The target is a bacterial glyoxalase/bleomycin resistance/extradiol dioxygenase family protein.

Target sequence: MATRVFINLPVKDLERSMAFFNGLGYSFNPQFTDDRAACMVVNEHIYVMMLVESYFKTFTRKEISNAHQATEVLLALDAASREEVQQTITKATELGGSIYAEPQDHGWMYQHSFADPDGHQWEIVYMDPTNIPNS

Starting antibody Fv, with heavy (H:) and light (L:) chains each numbered sequentially: VH: EVHLVESGGGLVQPGRSLRLSCAASGFFFEQSIMHWVRQAPGKGLEWVSDILTSPSDVGYADSVKGRFTVSRDNAKNSLYLQMNSLRGEDTAIYYCAKDTQSPAEPYIYLLSVWGQGTTVTVSS VL: DIQMTQSPILLSASVGDRVTITCRASQSIYTRLNWYQQRTNGSPRLLIYAASNLYSGVPSRFSGSGSGTDFTLTINSLQPDDEADYYCQQYVHPRSYTFGAGTRLEIK

Predicted complex (target, then binder):
Amino acid sequence: MATRVFINLPVKDLERSMAFFNGLGYSFNPQFTDDRAACMVVNEHIYVMMLVESYFKTFTRKEISNAHQATEVLLALDAASREEVQQTITKATELGGSIYAEPQDHGWMYQHSFADPDGHQWEIVYMDPTNIPNS
Amino acid sequence: EVHLVESGGGLVQPGRSLRLSCAASGFFFEQSIMHWVRQAPGKGLEWVSDILTSPSDVGYADSVKGRFTVSRDNAKNSLYLQMNSLRGEDTAIYYCAKDTQSPAEPYIYLLSVWGQGTTVTVSS
Amino acid sequence: DIQMTQSPILLSASVGDRVTITCRASQSIYTRLNWYQQRTNGSPRLLIYAASNLYSGVPSRFSGSGSGTDFTLTINSLQPDDEADYYCQQYVHPRSYTFGAGTRLEIK
Repeated sequence: MATRVFINLPVKDLERSMAFFNGLGYSFNPQFTDDRAACMVVNEHIYVMMLVESYFKTFTRKEISNAHQATEVLLALDAASREEVQQTITKATELGGSIYAEPQDHGWMYQHSFADPDGHQWEIVYMDPTNIPNS
Repeated sequence: EVHLVESGGGLVQPGRSLRLSCAASGFFFEQSIMHWVRQAPGKGLEWVSDILTSPSDVGYADSVKGRFTVSRDNAKNSLYLQMNSLRGEDTAIYYCAKDTQSPAEPYIYLLSVWGQGTTVTVSS
Repeated sequence: DIQMTQSPILLSASVGDRVTITCRASQSIYTRLNWYQQRTNGSPRLLIYAASNLYSGVPSRFSGSGSGTDFTLTINSLQPDDEADYYCQQYVHPRSYTFGAGTRLEIK
């Protein structure tokens, strides 16, 4: 039974990616970070490893997707409020990311998204706690 | 079985050039990170160069920068080291080595397989 | 570059002995340290990776420990073919790898 997720993403410029996510407020674990691989800590359960492409290719025989032209995967992270979603997207565009979709507002859920400098797609979601179903 | 065999060593005068080869088998060479490591007579090990899956992603020790060029031919499963402007201090056994890594711990690098080495002697 | 200081330079011991070899880094390398064995006229052979992990096919009498700047390789119950040179190697920054100067282990 898994308790953590480790997501490996290919990046063209590791310093650029680290600066982008540092600017969004994410930290990197220096023990697991070097010139080829950076460990972004989302929380104690969620880690994103950013790998330079030439190193990423050591783990796969498939071509690295062009995330600017084709959807590979959508990575969804929650936020504490609608304001946090909006602030995150605004900050992402200031830092060199882009917007690939309009925000979605369903009343019980507010979601917006950005693409990072390598085109990887991130969804930021606020769910109103008064409307979240009991499991 | 993973196998690495170096060749191309020999006796050469200072200022001259030599090209080393490393023939690889038993793994997907095109996905590998490959290294050159040398050992001067009676001395320890010194890292020389590496090359990643992209042929342009290469690195060199300061002692050889500007004089040595690492390259690979993935169609021939071969790693090369072009050594120019050779000096007496380049006299060593030259090993090629395969880096091993895991996507679960991509911050761990280890030289898991080594060839037998090829000897370069730079002497007037 | 990060300097790696090994001690002792030369170690003499008997079959069955327990020996330790130390490696000190000039700055923290976390656990990014490997140990290699090289027998006379042989190629290096990986023993321990990431300070303490035994590589596949290496006898369990070898072990490693340490983190930060101070590391040890321990050989329990020495065997005759453990006579070799031993090297530590840091990899905290790719392309800035450095090896210790080596420890020669002689079996009496």

All structures and binding outcomes here were estimated computationally, and none was measured.

The first candidate combined H:Phe28Leu, L:Tyr30Phe and L:Arg32Lys; predicted binding was greatly diminished. In CDR-H1, the smaller leucine only grazed target Arg61, against which phenylalanine had packed. In CDR-L1, L:Phe30 lost target Pro30, and L:Lys32 lacked arginine's salt bridge to target Asp34. The starting design remained the running best.

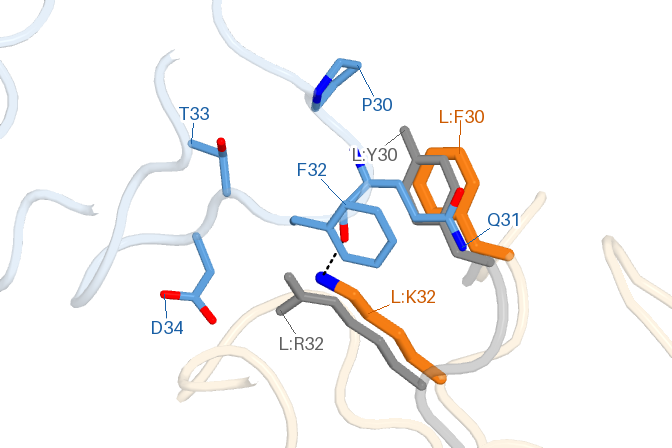
L:Arg32Lys and L:Tyr30Phe by target Pro30 to Asp34, with old side chains gray, new ones orange and target residues blue. Here and below, any dashes link polar atoms that lie close in one sampled model; the text counts only contacts that most of the models share.

Per the run, H:Gln101His, H:Pro106Asn and L:Arg95His appeared to compromise binding severely. The candidate could not be placed reliably on the target. In CDR-H3, H:Gln101 and H:Pro106 had both packed against target Tyr55 and Phe59, and the proline also against Met49 and Leu51, a hydrophobic patch probably ill suited to asparagine.

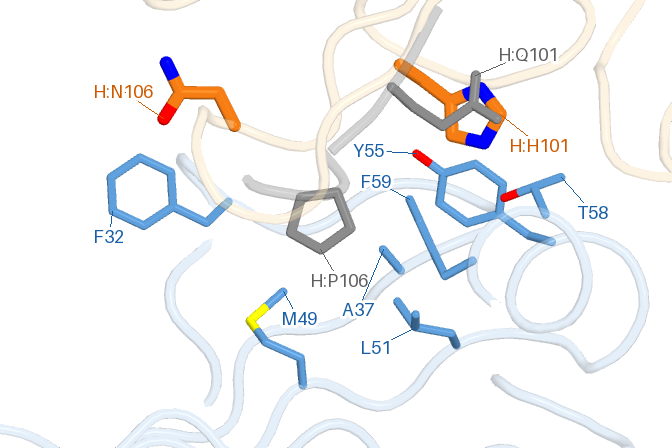
H:Pro106Asn and H:Gln101His, laid onto the earlier pose, near target Met49, Leu51, Tyr55 and Phe59.

On its own, L:Arg32Lys was a predicted improvement and became the running best. Lysine gave up the Asp34 salt bridge but kept the hydrogen bond to the target's Gln31 backbone and added one to the Thr33 backbone, which may have compensated. The first candidate's loss therefore seemed to involve its other replacements.

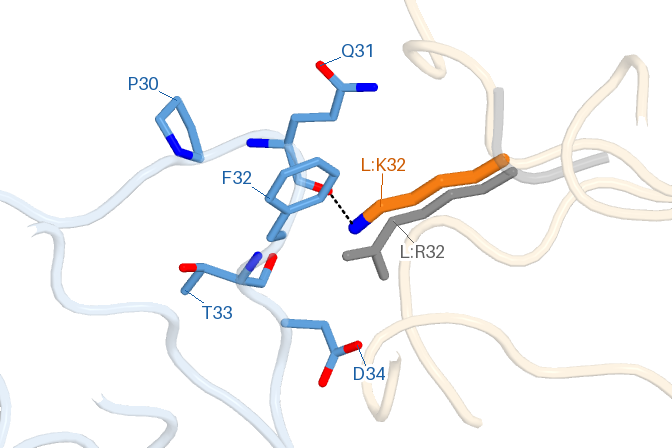
L:Arg32Lys beside target Gln31, Thr33 and Asp34.

Following H:Gln31Asn, H:Asp99Glu and L:Val92Leu, the binder was expected to bind more tightly, and all three were carried forward. The longer glutamate in CDR-H3 reached target Arg36 to form a new salt bridge, while the like-charge approach of L:Arg95 to Arg36 disappeared. Better charge pairing plausibly helped, though no replacement was isolated. H:Asn31 lost a hydrogen bond to the target's Thr60 backbone, and L:Leu92 stayed peripheral.

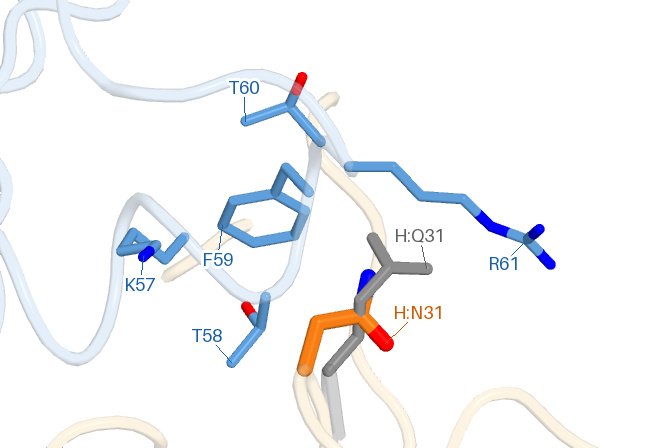
H:Gln31Asn near target Lys57, Thr58, Thr60 and Arg61.

Against the running best, H:Leu52Glu, H:Pro106Tyr and H:Tyr107Asn likely lost on binding by a wide margin. H:Glu52 paired with Arg36, and H:Asn107 hydrogen-bonded to Asp34 and the target's Phe32 backbone. However, H:Tyr106 lost proline's hydrophobic packing and its backbone hydrogen bond to Tyr55. The new polar contacts apparently could not replace that fit.

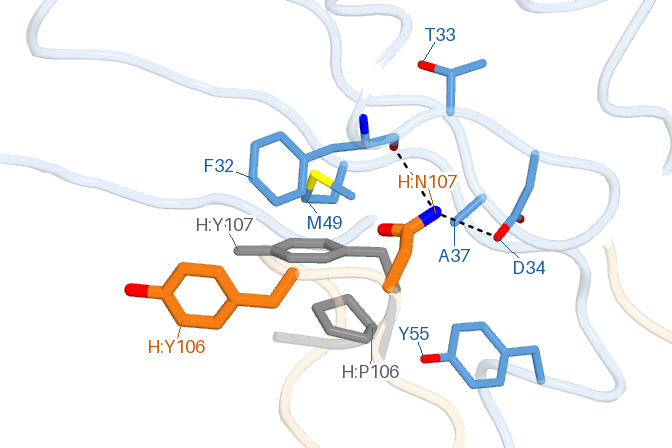
H:Pro106Tyr and H:Tyr107Asn near target Phe32, Asp34, Met49 and Tyr55, with the old binder laid onto the new pose.

The next candidate carried H:Ile33Thr, H:Leu52Ser and L:Lys32Gln; modelled binding fell sharply. The smaller, polar heavy-chain residues gave up packing on target Tyr55, Thr58 and Ser54, and L:Gln32 lost the Gln31 backbone hydrogen bond. The salt bridge from H:Asp50 to Arg36 also disappeared.

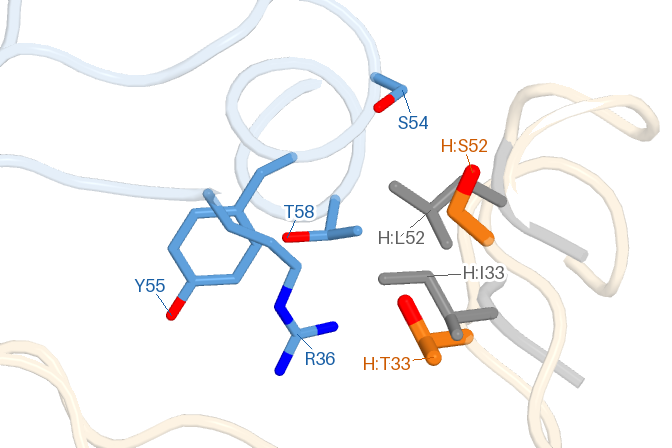
H:Ile33Thr and H:Leu52Ser near target Arg36, Ser54, Tyr55 and Thr58.

Per the run, H:Ser54Asn appeared to be neutral, leaving the running best unchanged. Both side chains at this CDR-H2 position only brushed the target's own Ser54, so the exchange probably had little to disturb.

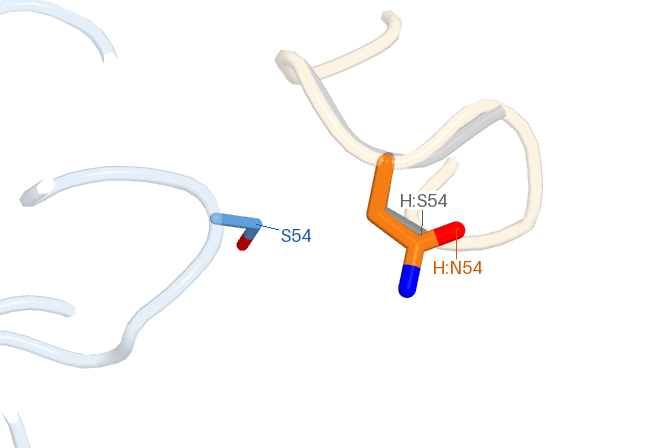
H:Ser54Asn beside target Ser54.

Together, H:Ser54Asn, H:Ser102Val and L:Lys32Arg were a predicted improvement and formed the new running best. Arginine regained its packing and salt bridge with Asp34, and H:Gln101 gained packing on target Thr58, while H:Asn54 and H:Val102 stayed marginal. Lysine had earlier beaten arginine, so the preference may have depended on the surrounding replacements, or the gain came from elsewhere.

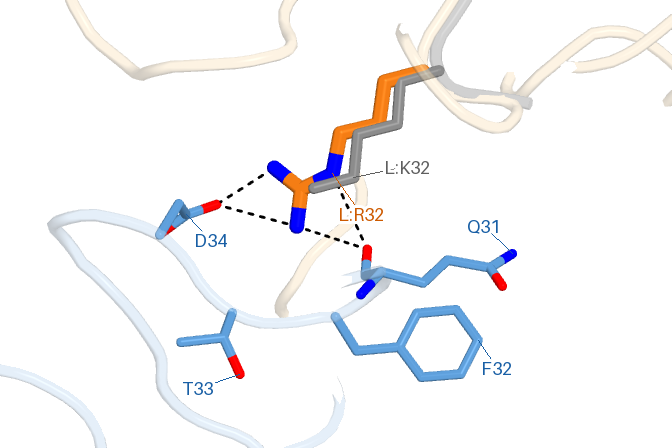
L:Lys32Arg beside target Gln31 and Asp34.

Following H:Leu52Gln, the binder was expected to bind less tightly. Glutamine lost leucine's packing on target Ser54, in a helix, and nearby H:Asp57 lost its packing there too. Together with the glutamate and serine candidates, this suggested that the position favored a nonpolar side chain.

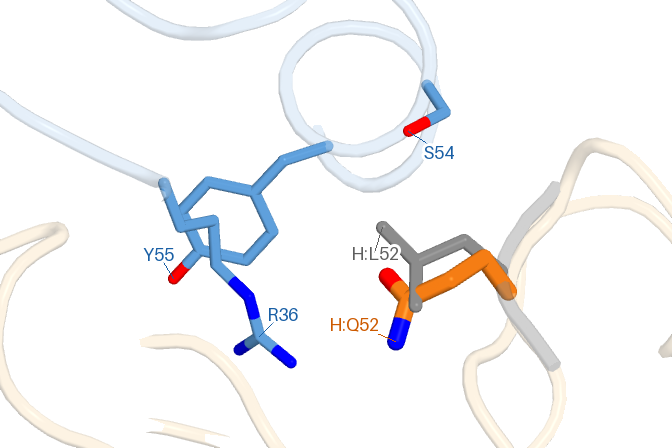
H:Leu52Gln near target Arg36, Ser54 and Tyr55.

Against the running best, H:Asn31Gln, L:Tyr30Gly and L:Pro94Thr likely lost on binding. H:Gln31 gained a hydrogen bond to the Thr58 backbone, and L:Thr94 traded packing on Asp34 for a hydrogen bond to target Asp35. Glycine, however, removed the ring that had covered target Pro30 and Gln31, possibly outweighing those gains.

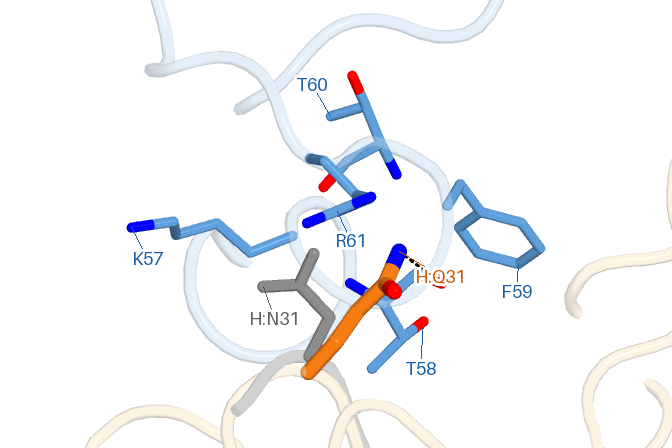
H:Asn31Gln near target Lys57 to Arg61.

Another candidate carried only L:Arg32Tyr; computed binding was greatly diminished. Tyrosine kept the Gln31 backbone hydrogen bond but lost contact with Asp34, and L:Tyr30 slipped off Pro30. Since lysine had done well without a salt bridge, a flexible, positive side chain near this acidic loop seemed to matter more than the bridge itself.

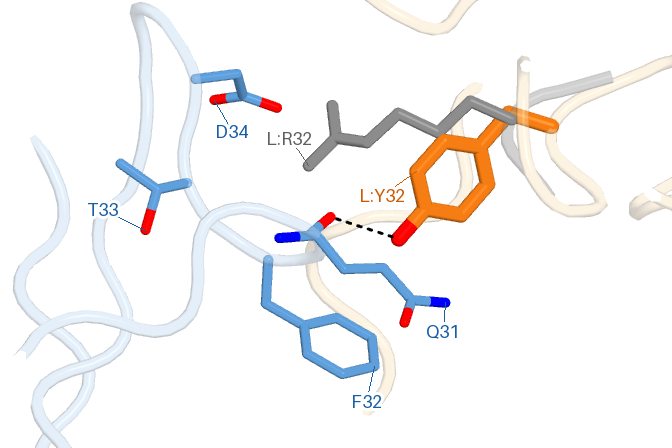
L:Arg32Tyr beside target Gln31 and Asp34.

Per the run, L:Tyr97Ala appeared to compromise binding. This CDR-L3 tyrosine had only grazed Arg36, yet without it H:Asp50 lost its Arg36 salt bridge and H:Tyr109 lost its hold on Asp34. The ring probably supported the residues that made those contacts.

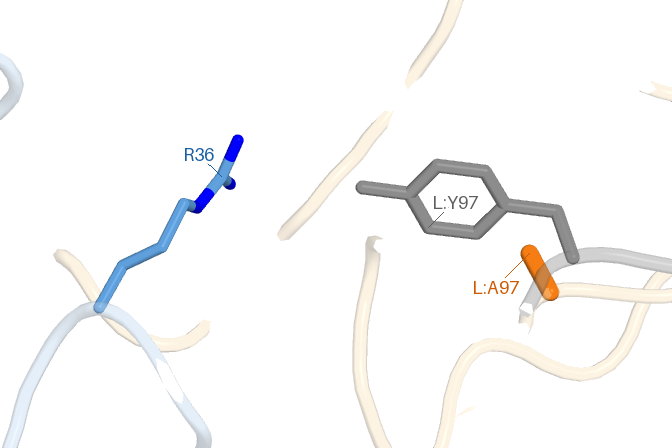
L:Tyr97Ala near target Arg36.

Combining H:Gln101Leu, L:Tyr30Arg and L:Tyr97Arg was a large predicted setback. H:Leu101 lost packing on Tyr55, and L:Arg30 exchanged packing on Pro30 for a hydrogen bond to its backbone. L:Arg97 put a positive charge close to Arg36, a likely source of repulsion.

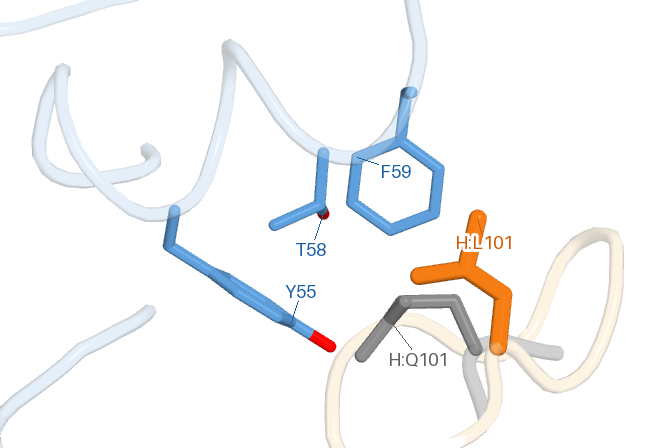
H:Gln101Leu near target Tyr55, Thr58 and Phe59.

Following H:Ile33Leu, H:Tyr109Trp and L:Tyr30Phe, the binder was expected to bind far less tightly. H:Leu33 and L:Phe30 kept their predecessors' contacts, pointing suspicion at the bulkier tryptophan. It lacked the hydroxyl suited to hydrogen bonding with Asp34 and lost tyrosine's packing on Asp34, Arg36 and Tyr55. The H:Asp50 salt bridge broke as well.

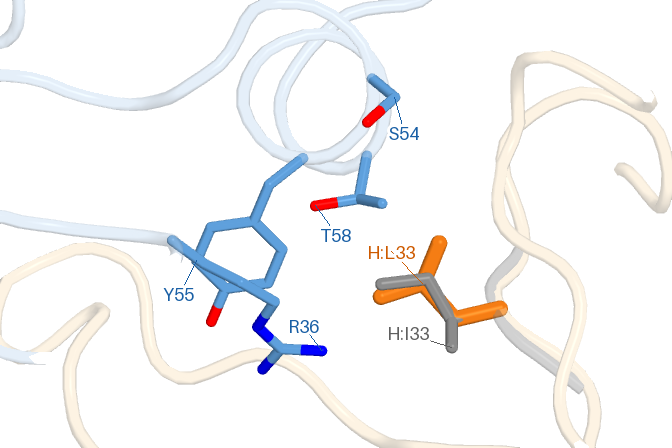
H:Ile33Leu near target Arg36, Ser54, Tyr55 and Thr58.

The overall best design carried H:Gln31Asn, H:Ser54Asn, H:Asp99Glu, H:Ser102Val and L:Val92Leu, with L:Arg32 restored. It was predicted to bind far better than the start, through a confidently modelled interface.

Final sequence: VH: EVHLVESGGGLVQPGRSLRLSCAASGFFFENSIMHWVRQAPGKGLEWVSDILTNPSDVGYADSVKGRFTVSRDNAKNSLYLQMNSLRGEDTAIYYCAKETQVPAEPYIYLLSVWGQGTTVTVSS VL: DIQMTQSPILLSASVGDRVTITCRASQSIYTRLNWYQQRTNGSPRLLIYAASNLYSGVPSRFSGSGSGTDFTLTINSLQPDDEADYYCQQYLHPRSYTFGAGTRLEIK

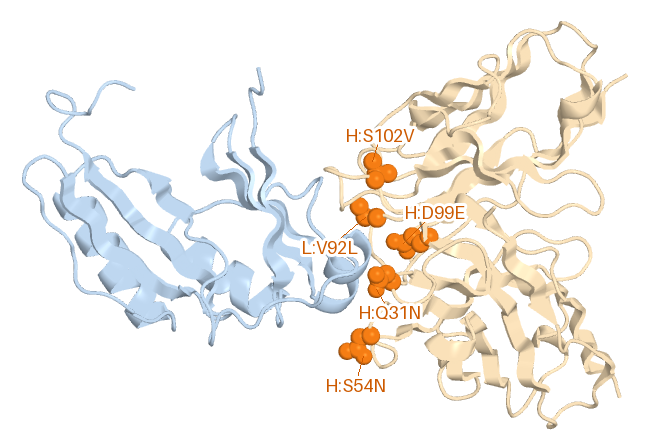
The final complex, with the target pale blue, the binder pale orange and side chains that differ from the start as orange spheres.

The predictions favored acidic partners for target Arg36, supplied by H:Asp50 and H:Glu99, with H:Tyr109 spanning Asp34, Arg36 and Tyr55 and L:Tyr97 in support. Beside the target's Gln31 to Asp34 loop, they favored arginine or lysine at L:32. On the hydrophobic patch of Met49, Leu51 and Phe59, they favored compact H:Pro106, flanked by H:Gln101, H:Ile33 and H:Leu52 along the helix containing Ser54, Tyr55 and Thr58. Aromatic rings at H:28, H:107 and L:30 covered target Arg61, Phe32 and Pro30, respectively.

The changes to avoid, on these predictions, were polar side chains at H:52, a neutral residue at L:32, and removal of the L:Tyr97 ring. Evidence from combined replacements also argued against altering H:Pro106 or H:Tyr109, adding positive charge near Arg36, and trading established packing for new hydrogen bonds.